# Designing an antibody against the toxin YoeB: a review of the modelled interface

The target is the toxin YoeB from a Parcubacteria group bacterium, and the binder is an antibody Fv with a heavy chain (HC) and a light chain (LC).

Target sequence: MYTLSPTRRYVDAAKKFNEKTKEKLKAQHELLAENPFHPSLRTKPLKGKLRGIFSFRIGRDRRGLFAINTQDKIIELLRLDWRSRIYQ

Starting binder: VH: EVQLQQSGAELVRPGASVKLSCTTSGFTFSFGLIHWVKQRPEQGLEWIGRLDPEDGDTKYDPKFQGKATITVDTSSNTAYLHLSSLTSEDTAVYYCDGDKGYTIVDYWGPGTSVTVSS VL: DIVMTQSPSSLTVTTGEKVTMTCKSSQSLDFLGMKRNLLTWYQQKPGQSPKLLIYWTFNRYSGVPDRFTGSGSGTDFTLSISGVQAEDLAVYYCQNLGSSTYTFGAGTKLELK

Co-folded model of the target and the binder:
Amino acid sequence: MYTLSPTRRYVDAAKKFNEKTKEKLKAQHELLAENPFHPSLRTKPLKGKLRGIFSFRIGRDRRGLFAINTQDKIIELLRLDWRSRIYQ
Amino acid sequence: EVQLQQSGAELVRPGASVKLSCTTSGFTFSFGLIHWVKQRPEQGLEWIGRLDPEDGDTKYDPKFQGKATITVDTSSNTAYLHLSSLTSEDTAVYYCDGDKGYTIVDYWGPGTSVTVSS
Amino acid sequence: DIVMTQSPSSLTVTTGEKVTMTCKSSQSLDFLGMKRNLLTWYQQKPGQSPKLLIYWTFNRYSGVPDRFTGSGSGTDFTLSISGVQAEDLAVYYCQNLGSSTYTFGAGTKLELK
């Protein structure tokens, strides 16, 4: 199982979600810890400036960004935002 | 290596305002948050607030509402703490605390001493 | 707001002793199913800026000696130093990152005899 390690920005963004979205995010955190490539996450590798980073889905219109340290079994949770902003 | 630099010591009169600065090399503020922390002489750390440089969102401890304003100029990688209506209770060292993207580690500036005396 | 209560306010010990200090939050710091509570420990030596010591309750920051151990969950957190050394003379602060404000505890001052 992976240890989830959020940035301060990730935590701040998560606090802004309504309770329904927070419950979805909690479920995604459980999946990330078990398998960051679980199908329900819709994990995608990013390109360009964000090469080496992955995204996961939270509902229809939100995304999270993370990095994986497979050696130490750590997932660094980097950002949360609206789908249209997260890849800037 | 990441380094934060803060503006020099301030000696000011009661009722005045002061604007402190914090500059970064080694990361841009657009990847992390900027926090400001107060420490009165021989006292503990007091969190003032933080700013997210990406959207300008701020949060403050209620005791600093109206006292402190945090801003950023992303083109110069400089964050600011503005303190208004200064009193002797504002005499303290003020630290900036920033982080960078992809890590959870934060970095502290050396602090700026503000002395409010009549 | 969450109140962070650290105890004791100060400790005086001799080199080689084990030191334990606590941090209590007025509300749980659990965060959205994460196993790691959003609590950070800082070390501030005399005349210096605070430095990150332990993040997310358990994790030593790079370069922090393994004599420093963080533990706890929910509302109760502990920082332990096994075999205190002279360079450990500092004030130790906990900080909550799990609430709307990022409050610090009042600190525990470690002094050597």
């Amino acid at each position: 199982m992976y240890t989830l390690s959020p940035t301060r920005r990730y935590v701040d963004a998560a606090k802004k979600f309504n309770e329904k979205t927070k419950e979805k995010l909690k479920a995604q955190h459980e999946l990330l810890a078990e398998n960051p490539f679980h199908p329900s996450l819709r994990t995608k590798p990013l390109k360009g400036k964000l090469r080496g980073i992955f995204s996961f889905r939270i509902g229809r219109d939100r995304r999270g960004l993370f990095a994986i340290n497979t050696q130490d079994k750590i997932i660094e949770l980097l950002r949360l935002d609206w789908r249209s902003r997260i890849y800037q | 290596e990441v380094q934060l630099q803060q503006s020099g010591a301030e000696l000011v009169r009661p009722g005045a305002s002061v604007k402190l600065s914090c500059t970064t090399s080694g990361f841009t503020f657009s990847f992390g948050l900027i926090h400001w922390v107060k420490q009165r002489p021989e006292q503990g750390l007091e969190w003032i607030g933080r700013l997210d440089p990406e959207d300008g969102d701020t949060k403050y401890d209620p005791k600093f509402q109206g006292k402190a304003t945090i801003t950023v100029d992303t083109s110069s990688n400089t964050a600011y703490l503005h303190l208004s209506s200064l009193t002797s209770e504002d005499t303290a060292v003020y630290y900036c605390d920033g982080d960078k993207g992809y890590t959870i580690v934060d970095y502290w500036g050396p602090g700026t001493s503000v002395t409010v005396s009549s | 707001d969450i109140v962070m209560t650290q105890s004791p306010s100060s400790l005086t010990v001799t080199t080689g002793e084990k030191v334990t200090m606590t941090c209590k939050s007025s509300q749980s710091l659990d965060f959205l199913g994460m196993k790691r509570n959003l609590l950070t420990w800082y070390q501030q030596k005399p005349g210096q800026s605070p430095k990150l010591l332990i993040y997310w309750t358990f994790n030593r920051y790079s370069g922090v000696p393994d004599r420093f151990t963080g533990s706890g969950s929910g509302t109760d957190f502990t920082l332990s130093i096994s075999g205190v050394q002279a360079e450990d003379l500092a004030v130790y602060y906990c900080q909550n990152l799990g609430s709307s404000t990022y409050t610090f505890g009042a600190g525990t001052k470690l002094e050597l005899k």

## The site

YoeB toxins are RNA-cutting partners in bacterial toxin-antitoxin systems. The surface used here combines helical residues between Arg8 and His29 with strand residues Leu4 to Pro6 and Glu76 to Asp81. Much of it is basic: Arg8, Arg9, Lys15, Lys16 and Arg79 all lie within reach. Between them are greasier places, including Leu4, Pro6, Val11, Ala14, Leu25 and Leu77.

In the starting model, HC acids face the arginines and lysines, while LC Phe31, Leu32 and Met34 cover the greasy ground. HC Arg50 pairs with the target's Asp12.

The complexes are model-generated, and effects on binding are predicted from those modelled interfaces, not measured. Each variant is built on the incumbent, the best design so far, and compared with it. Binder residues are numbered sequentially along each chain.

## The LC helix contact and the HC acidic patch

The first variant is LC F31K/G98L. Phe31 packs against target Val11 and Ala14, and Gly98 only grazes Lys15. The pair is predicted to weaken binding severely, so the incumbent stays. The model no longer places either new side chain reliably. Lysine brings positive charge to a greasy spot beside Lys15, a plausible cause, though the G98L share is unknown.

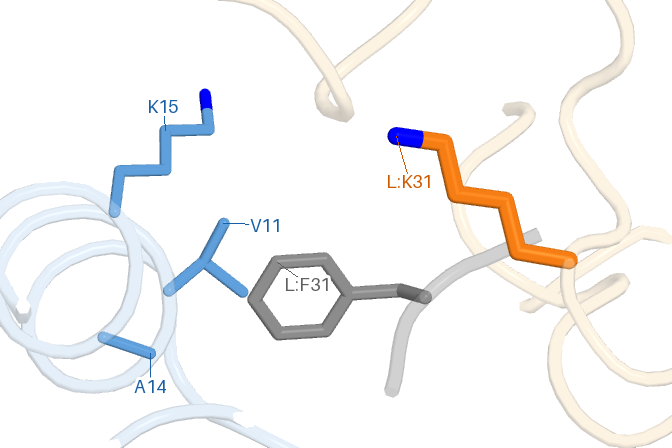
LC F31K laid onto the earlier design's pose, with the old side chain gray, the new one orange and target Val11, Ala14 and Lys15 blue. Throughout, dashed lines are the polar contacts of just the one model drawn; the description keeps to bonds found in a majority of the models.

Next comes HC E54R/D97G. Glu54 forms salt bridges with target Arg9 and Arg79, although it also sits near Asp81, and Asp97 pairs with Arg8. Together the substitutions are expected to be very harmful, and the incumbent is kept. Again there is no dependable pose to read. The likely problem is charge: one acid becomes a base facing arginines, and another disappears.

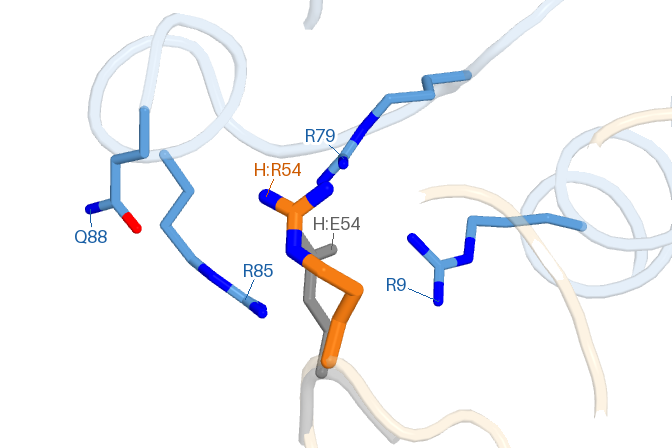
HC E54R laid onto the earlier design's pose, with target Arg9, Arg79, Arg85 and Gln88.

## The LC pocket and its rim

LC L32S changes a residue that packs on target Lys22, Leu25 and His29 and makes a backbone hydrogen bond to His29. The modelled interaction gets weaker, and the variant is not carried forward. Ser32 keeps a hydrogen bond to His29 but loses the packing, while LC Phe31 gains contact with Pro6. Serine is probably too small and polar to replace leucine's greasy surface.

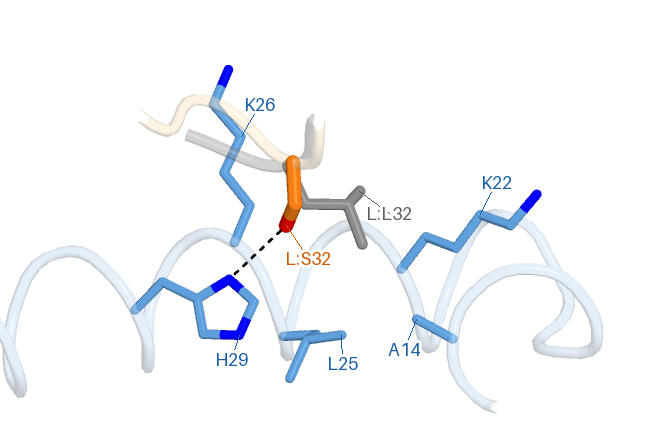
LC L32S, with target Ala14, Lys22, Leu25, Lys26 and His29.

LC L97I concerns a side chain that packs on target Arg8, in a residue whose backbone also hydrogen-bonds to Lys15. The substitution is predicted to be harmless, leaving binding about where it was, and the incumbent stays. Ile97 gives up the Arg8 packing but keeps the backbone bond. Since leucine and isoleucine are similar in size and greasiness, a small effect is unsurprising.

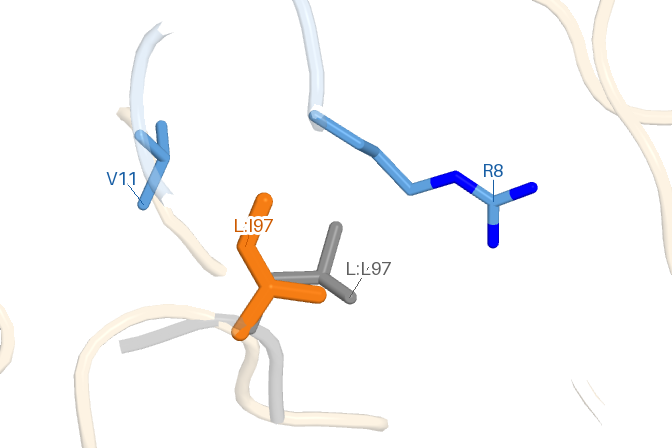
LC L97I, with target Arg8 and Val11.

LC M34Q alters the residue that reaches target Leu4, Pro6, Tyr10, His29 and Leu77. It is predicted to weaken binding, and the incumbent holds. Gln34 packs only on Leu4. LC Phe31 picks up Pro6 and His29, but LC Leu32 loses both its packing on His29 and its backbone bond there. A polar side chain likely suits this largely greasy pocket poorly.

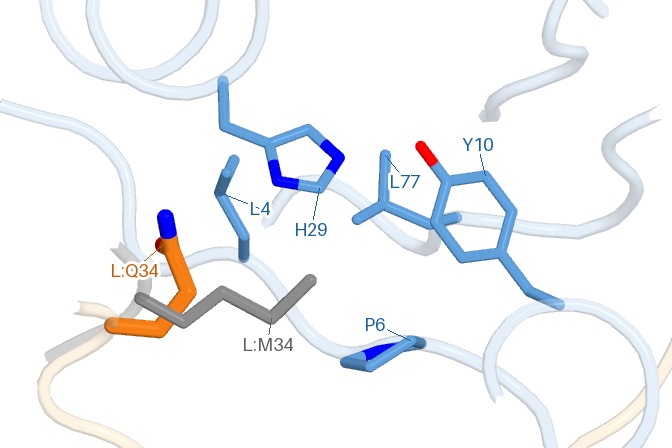
LC M34Q, with target Leu4, Pro6, Tyr10, His29 and Leu77.

## The CDR-H2 acids and the CDR-H3 tip

HC D55Q is paired with LC L38I. Asp55 forms a salt bridge with target Lys16, and LC Leu38 packs on Val11. The modelled interaction is essentially unchanged, so neither substitution is adopted. Gln55 now hydrogen-bonds to Asp81, while Ile38 has no steady target contact. Three contacts elsewhere also go: HC Tyr102 on Leu78, LC Arg36 on Thr3 and LC Trp56 on Ser5. HC Asp57 still pairs with Lys16, which may cushion the loss of Asp55's charge.

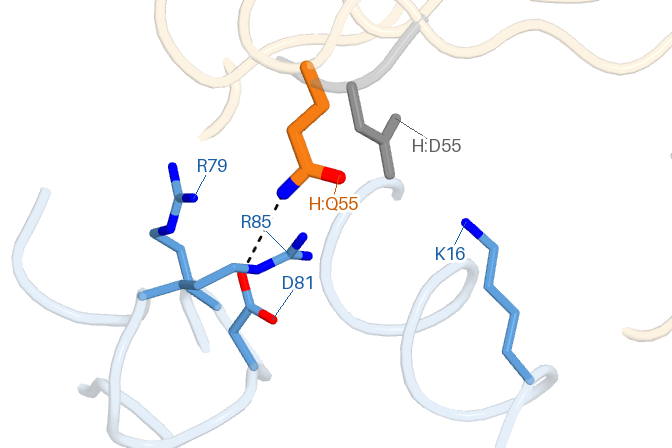
HC D55Q, with target Lys16, Arg79, Asp81 and Arg85.

The next variant, HC G32L/LC S99D, touches two positions that work through their backbones: Gly32 bonds to target Arg9, and Ser99 to Lys15. The combination is predicted to be badly harmful, and the incumbent remains. Yet both backbone bonds survive. HC Tyr102 loses Leu78 and HC Asp106 loses its packing on Arg8, but these contacts hardly explain so large a drop. Leucine's added bulk at a glycine position is one possible cause, not isolated here.

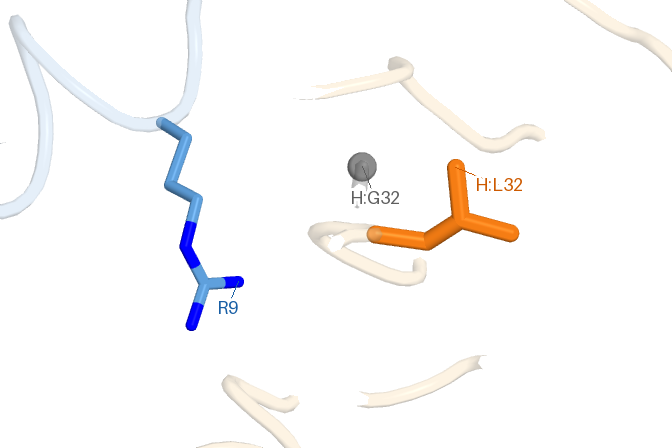
HC G32L, with target Arg9.

HC D55F/I104L returns to Asp55 and its salt bridge with target Lys16, and adds Ile104, which packs on Ser5 and Thr7. This variant is predicted to weaken binding and is set aside. Phe55 lies against Asp81 and Arg85, and Leu104 keeps only Thr7. The HC Gly32 backbone bond to Arg9 and LC Leu97's packing on Arg8 are also lost. A greasy ring beside charged residues is a doubtful match, but the share of each substitution is unresolved.

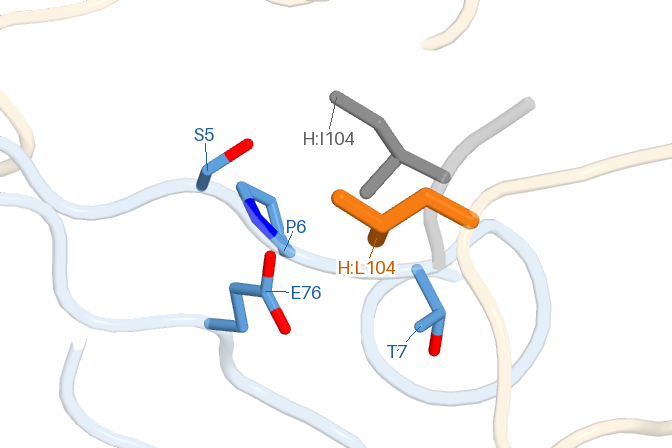
HC I104L, with target Ser5, Pro6, Thr7 and Glu76.

HC D57E/I104N changes Asp57, another salt-bridge partner of target Lys16, together with Ile104 and its packing on Ser5 and Thr7. Predicted binding hardly moves, and the incumbent stays. Glu57 keeps the salt bridge and packs on Lys16, but comes close to Asp12, a like charge. Asn104 merely brushes Ser5, Pro6, Thr7 and Arg8. LC Trp56 gains Arg8 and Val11, while LC Leu97 loses Arg8. Keeping an acid opposite Lys16 probably helps limit the change.

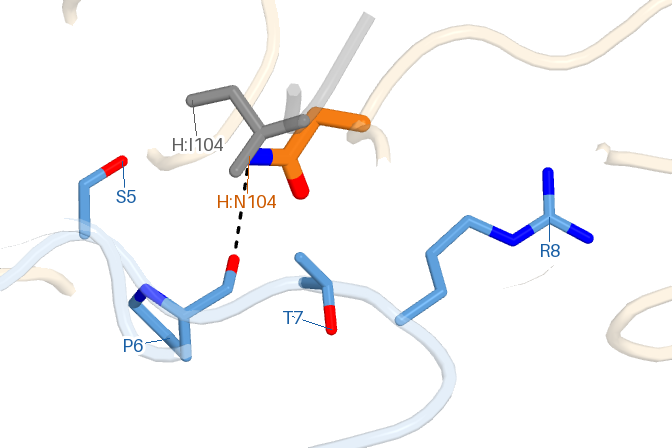
HC I104N, with target Ser5, Pro6, Thr7 and Arg8.

## The LC pocket and HC position 104

LC M34P/G98R combines the pocket residue, which packs on target Leu4, Pro6, Tyr10, His29 and Leu77, with the glycine that skims Lys15. The modelled interaction gets far weaker, and the incumbent is retained. Neither new residue has a trustworthy position, so there are no contacts to interpret. Arginine near Lys15 would place like charges together, a reasonable suspicion, but proline's part cannot be separated.

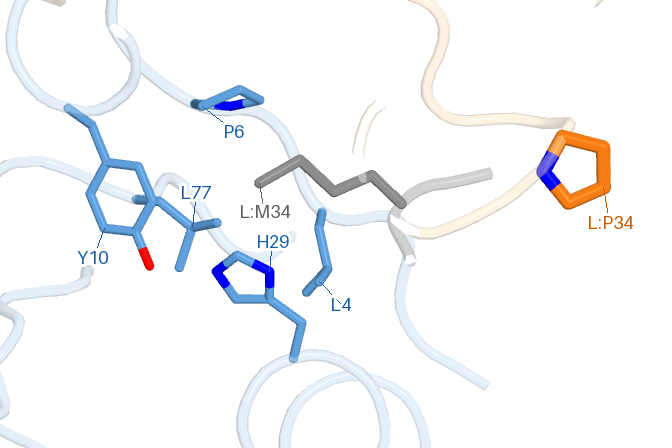
LC M34P laid onto the earlier design's pose, with target Leu4, Pro6, Tyr10, His29 and Leu77.

HC I104S takes the CDR-H3 position alone, replacing the side chain that packs on target Ser5 and Thr7. It is expected to be neutral and does not displace the incumbent. Ser104 hydrogen-bonds to Ser5 and to the backbone of Pro6. Meanwhile, the HC Gly32 backbone bond to Arg9, HC Tyr102's packing on Leu78 and LC Leu97's packing on Arg8 are lost. The new polar contacts may roughly pay for those losses.

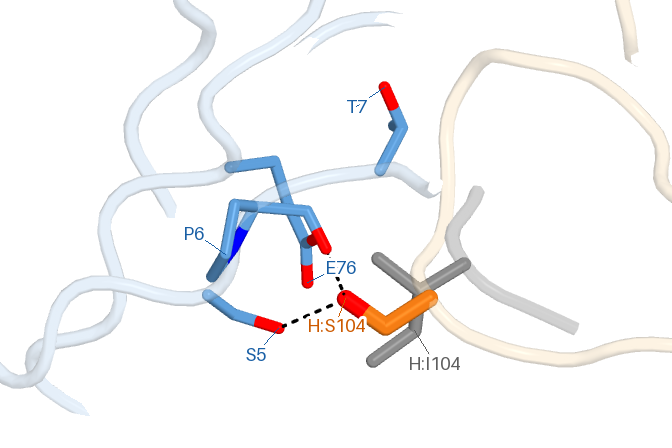
HC I104S, with target Ser5, Pro6, Thr7 and Glu76.

HC I104P tests the same position, again starting from isoleucine's packing on target Ser5 and Thr7. Here the substitution is predicted to strengthen binding, and I104P becomes part of the new incumbent. Pro104 makes only light contact with Ser5, Pro6, Thr7 and Arg8, and HC Tyr102 no longer packs on Leu78. The contacts therefore do not explain the gain. Proline's restricted backbone might steady the loop, but that is only an inference.

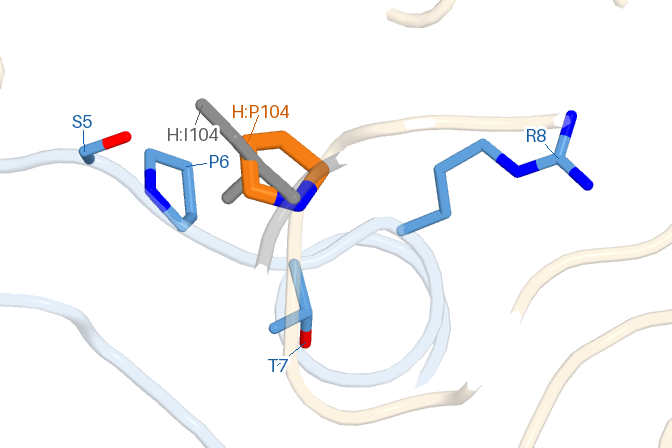
HC I104P, with target Ser5, Pro6, Thr7 and Arg8.

## HC position 31 and the LC strand-facing side

HC F31W/D106T changes Phe31, whose backbone bonds to target Arg9, and Asp106, which packs on Arg8 and forms a salt bridge with it. The pair is predicted to make no real difference, so the I104P design remains the incumbent. Trp31 preserves the backbone bond. Thr106 still packs on Arg8 but loses the charge pairing, and HC His35 gains packing there. HC Asp97 and Asp99 still pair with Arg8, which may be why losing a third acid is tolerated.

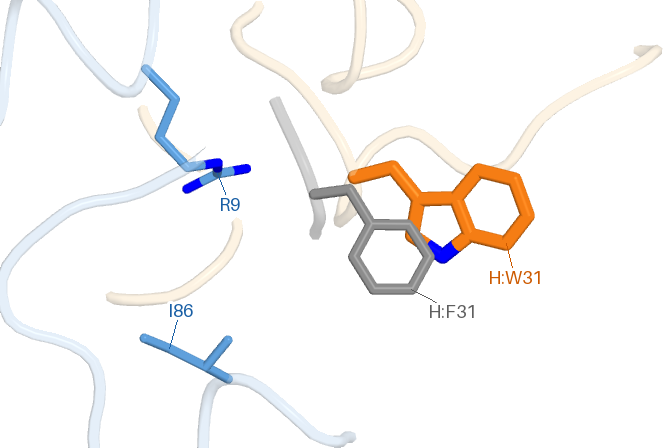
HC F31W, with target Arg9 and Ile86.

HC F31W/LC M34V again replaces Phe31 with its backbone bond to target Arg9, now alongside Met34, which in this incumbent packs on Leu4, Pro6, His29 and Leu77. Predicted binding is level with the incumbent, which stays. Trp31 keeps the bond and adds packing on Arg79; Val34 retains Leu4 and His29. LC Phe31 gains Pro6, while LC Arg36 loses Thr3. Valine is smaller than methionine but still greasy, which plausibly lets it pass here.

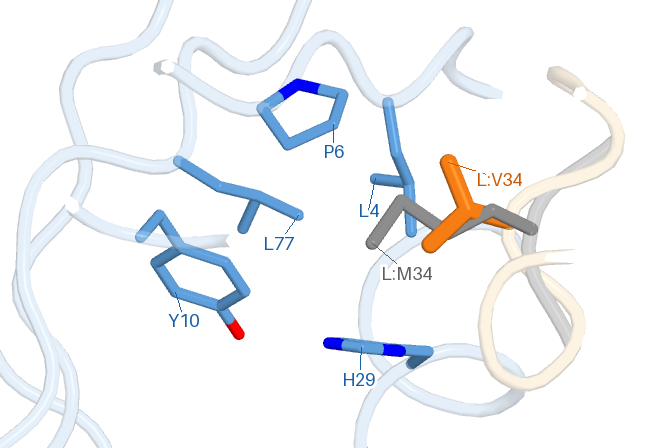
LC M34V, with target Leu4, Pro6, Tyr10, His29 and Leu77.

LC W56R removes an aromatic side chain that packs on target Pro6 and Val11 and hydrogen-bonds to the backbone of Pro6. The modelled interaction gets weaker, and the incumbent is unchanged. Arg56 keeps the hydrogen bond and the Pro6 packing but loses Val11. There are gains nearby: HC Pro104 packs on Thr7, LC Phe31 on Lys15, and LC Asn37 bonds to the backbone of Leu4. Against these, LC Arg36 loses Thr3 and LC Tyr102 its hydrogen bond to Lys15. Adding positive charge to a basic site in place of a greasy ring is the likely drawback.

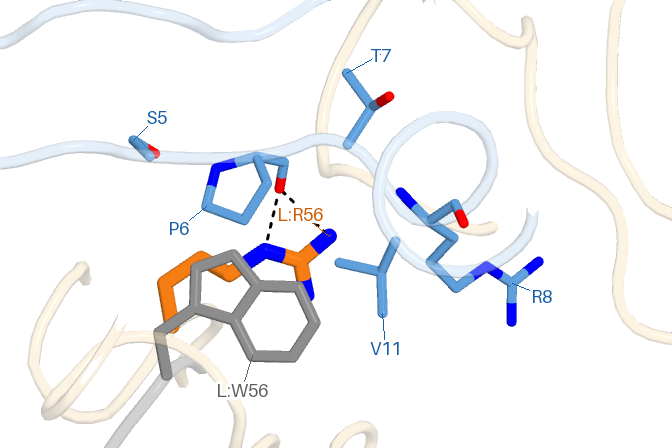
LC W56R, with target Ser5, Pro6, Thr7, Arg8 and Val11.

HC F31W/LC R36D pairs the tryptophan substitution with a charge reversal. HC Phe31 offers its backbone bond to target Arg9, and LC Arg36 packs on Thr3. Together they are predicted to be helpful, and both join I104P in the new incumbent. Trp31 keeps its backbone bond, while Asp36 scarcely meets Leu4. LC Phe31 gains Pro6 and LC Tyr102 packs on Asp12; HC Leu33 loses Asp12, and HC Asp52 and Asp57 are no longer crowded against that acid. Replacing a base with an acid may suit this basic target, though R36D is never tested alone.

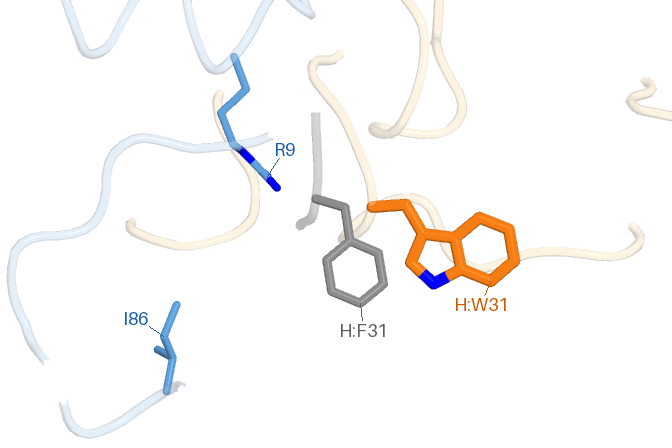
HC F31W, with target Arg9 and Ile86.

## The LC loop edges

LC D30S/G98A changes Asp30, which has no steady contact with the target, and Gly98, which lightly touches Lys15. The modelled interaction holds steady, and the incumbent is kept. Ser30 also lacks a lasting contact, and Ala98 only skims Lys15. LC Leu32 regains a backbone hydrogen bond to His29. With so little contact at either site, a small effect is reasonable.

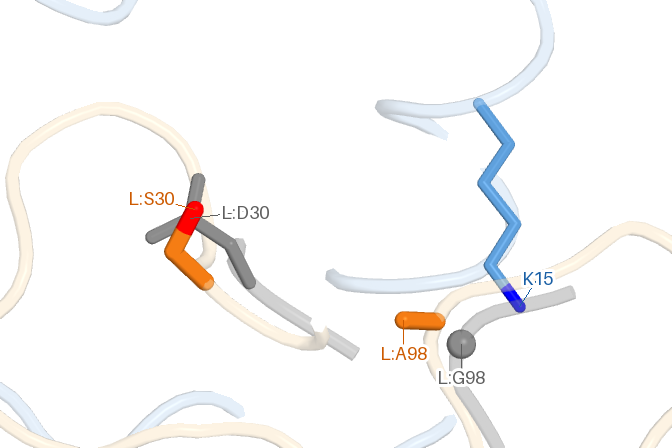
LC G98A and D30S, with target Lys15.

LC G98A then appears alone, starting from the same slight touch on target Lys15. It is predicted to be harmless but no improvement, so the incumbent stands. Ala98 makes the same faint contact. Elsewhere, HC Leu33 regains Asp12, HC Asp57 again lies near that acid, and LC Phe31 gains Lys15 but loses Pro6 and Tyr10; LC Met34 loses His29. Alanine adds little bulk and no charge, in keeping with the small effect.

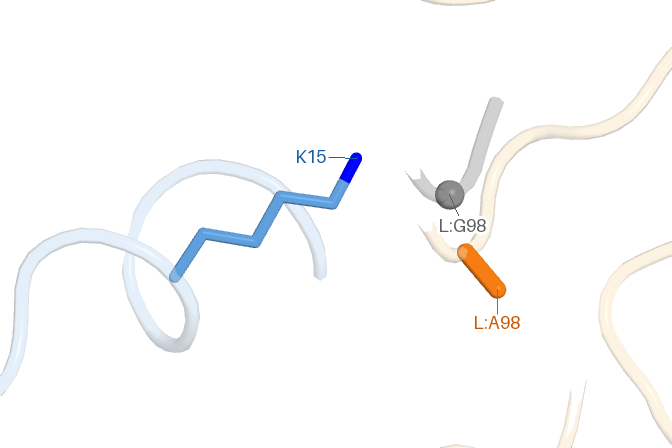
LC G98A, with target Lys15.

## The best design

The overall best is the starting antibody with HC F31W, HC I104P and LC R36D. Its modelled interaction is much stronger than the starting design's, and its predicted interface is confident.

Final binder: VH: EVQLQQSGAELVRPGASVKLSCTTSGFTFSWGLIHWVKQRPEQGLEWIGRLDPEDGDTKYDPKFQGKATITVDTSSNTAYLHLSSLTSEDTAVYYCDGDKGYTPVDYWGPGTSVTVSS VL: DIVMTQSPSSLTVTTGEKVTMTCKSSQSLDFLGMKDNLLTWYQQKPGQSPKLLIYWTFNRYSGVPDRFTGSGSGTDFTLSISGVQAEDLAVYYCQNLGSSTYTFGAGTKLELK

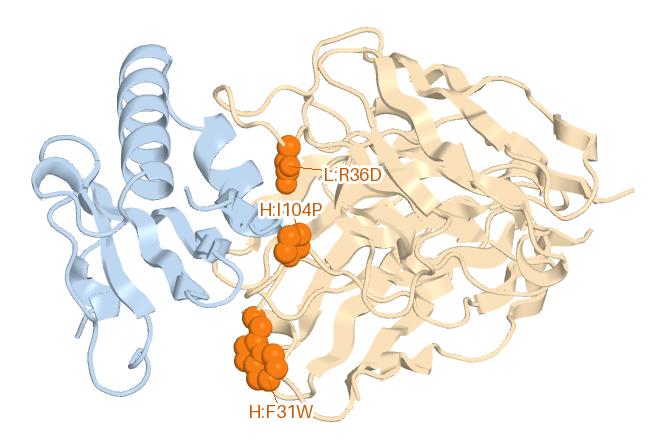
The whole final complex, with the target pale blue, the binder pale orange and the side chains that differ from the start shown as orange spheres.

## What this target wants from a binder

The predictions favor an acidic HC surface over the target's basic patch. In the final model, HC Asp97, Asp99 and Asp106 meet Arg8, Asp52 meets Arg9, Glu54 meets Arg79, and Asp57 meets Lys16. These acids are not equally demanding: D106T and D55Q pass without a predicted cost in their pairs, and D57E keeps its salt bridge. Reversing Glu54 while removing Asp97 looks very damaging, though the blame is shared. A base can still fit opposite an acid, as HC Arg50 does with Asp12.

The LC should bring greasy side chains. Leu32 and Trp56 have the clearest support, since serine and arginine there, each tested alone, are predicted to weaken binding. Position 34 favors a greasy residue over glutamine, and valine appears acceptable in its pair. Phe31 covers Pro6, Tyr10, Val11 and Ala14; lysine there is a poor prospect, with the caveat that it was tested alongside G98L.

At HC 104, proline is favored for reasons the contacts do not reveal, while serine is neutral. HC Trp31 is tolerated in two pairs and part of a helpful third, so its own value remains open, as does that of LC Asp36. LC Gly98 accepts alanine, but the variants with leucine or arginine there fare very badly in company with other substitutions.

The main things to avoid are new positive charges facing the arginines and lysines, and polar replacements in the greasy LC pocket. Bulk at HC Gly32 also deserves caution, although its effect was never separated from that of LC S99D.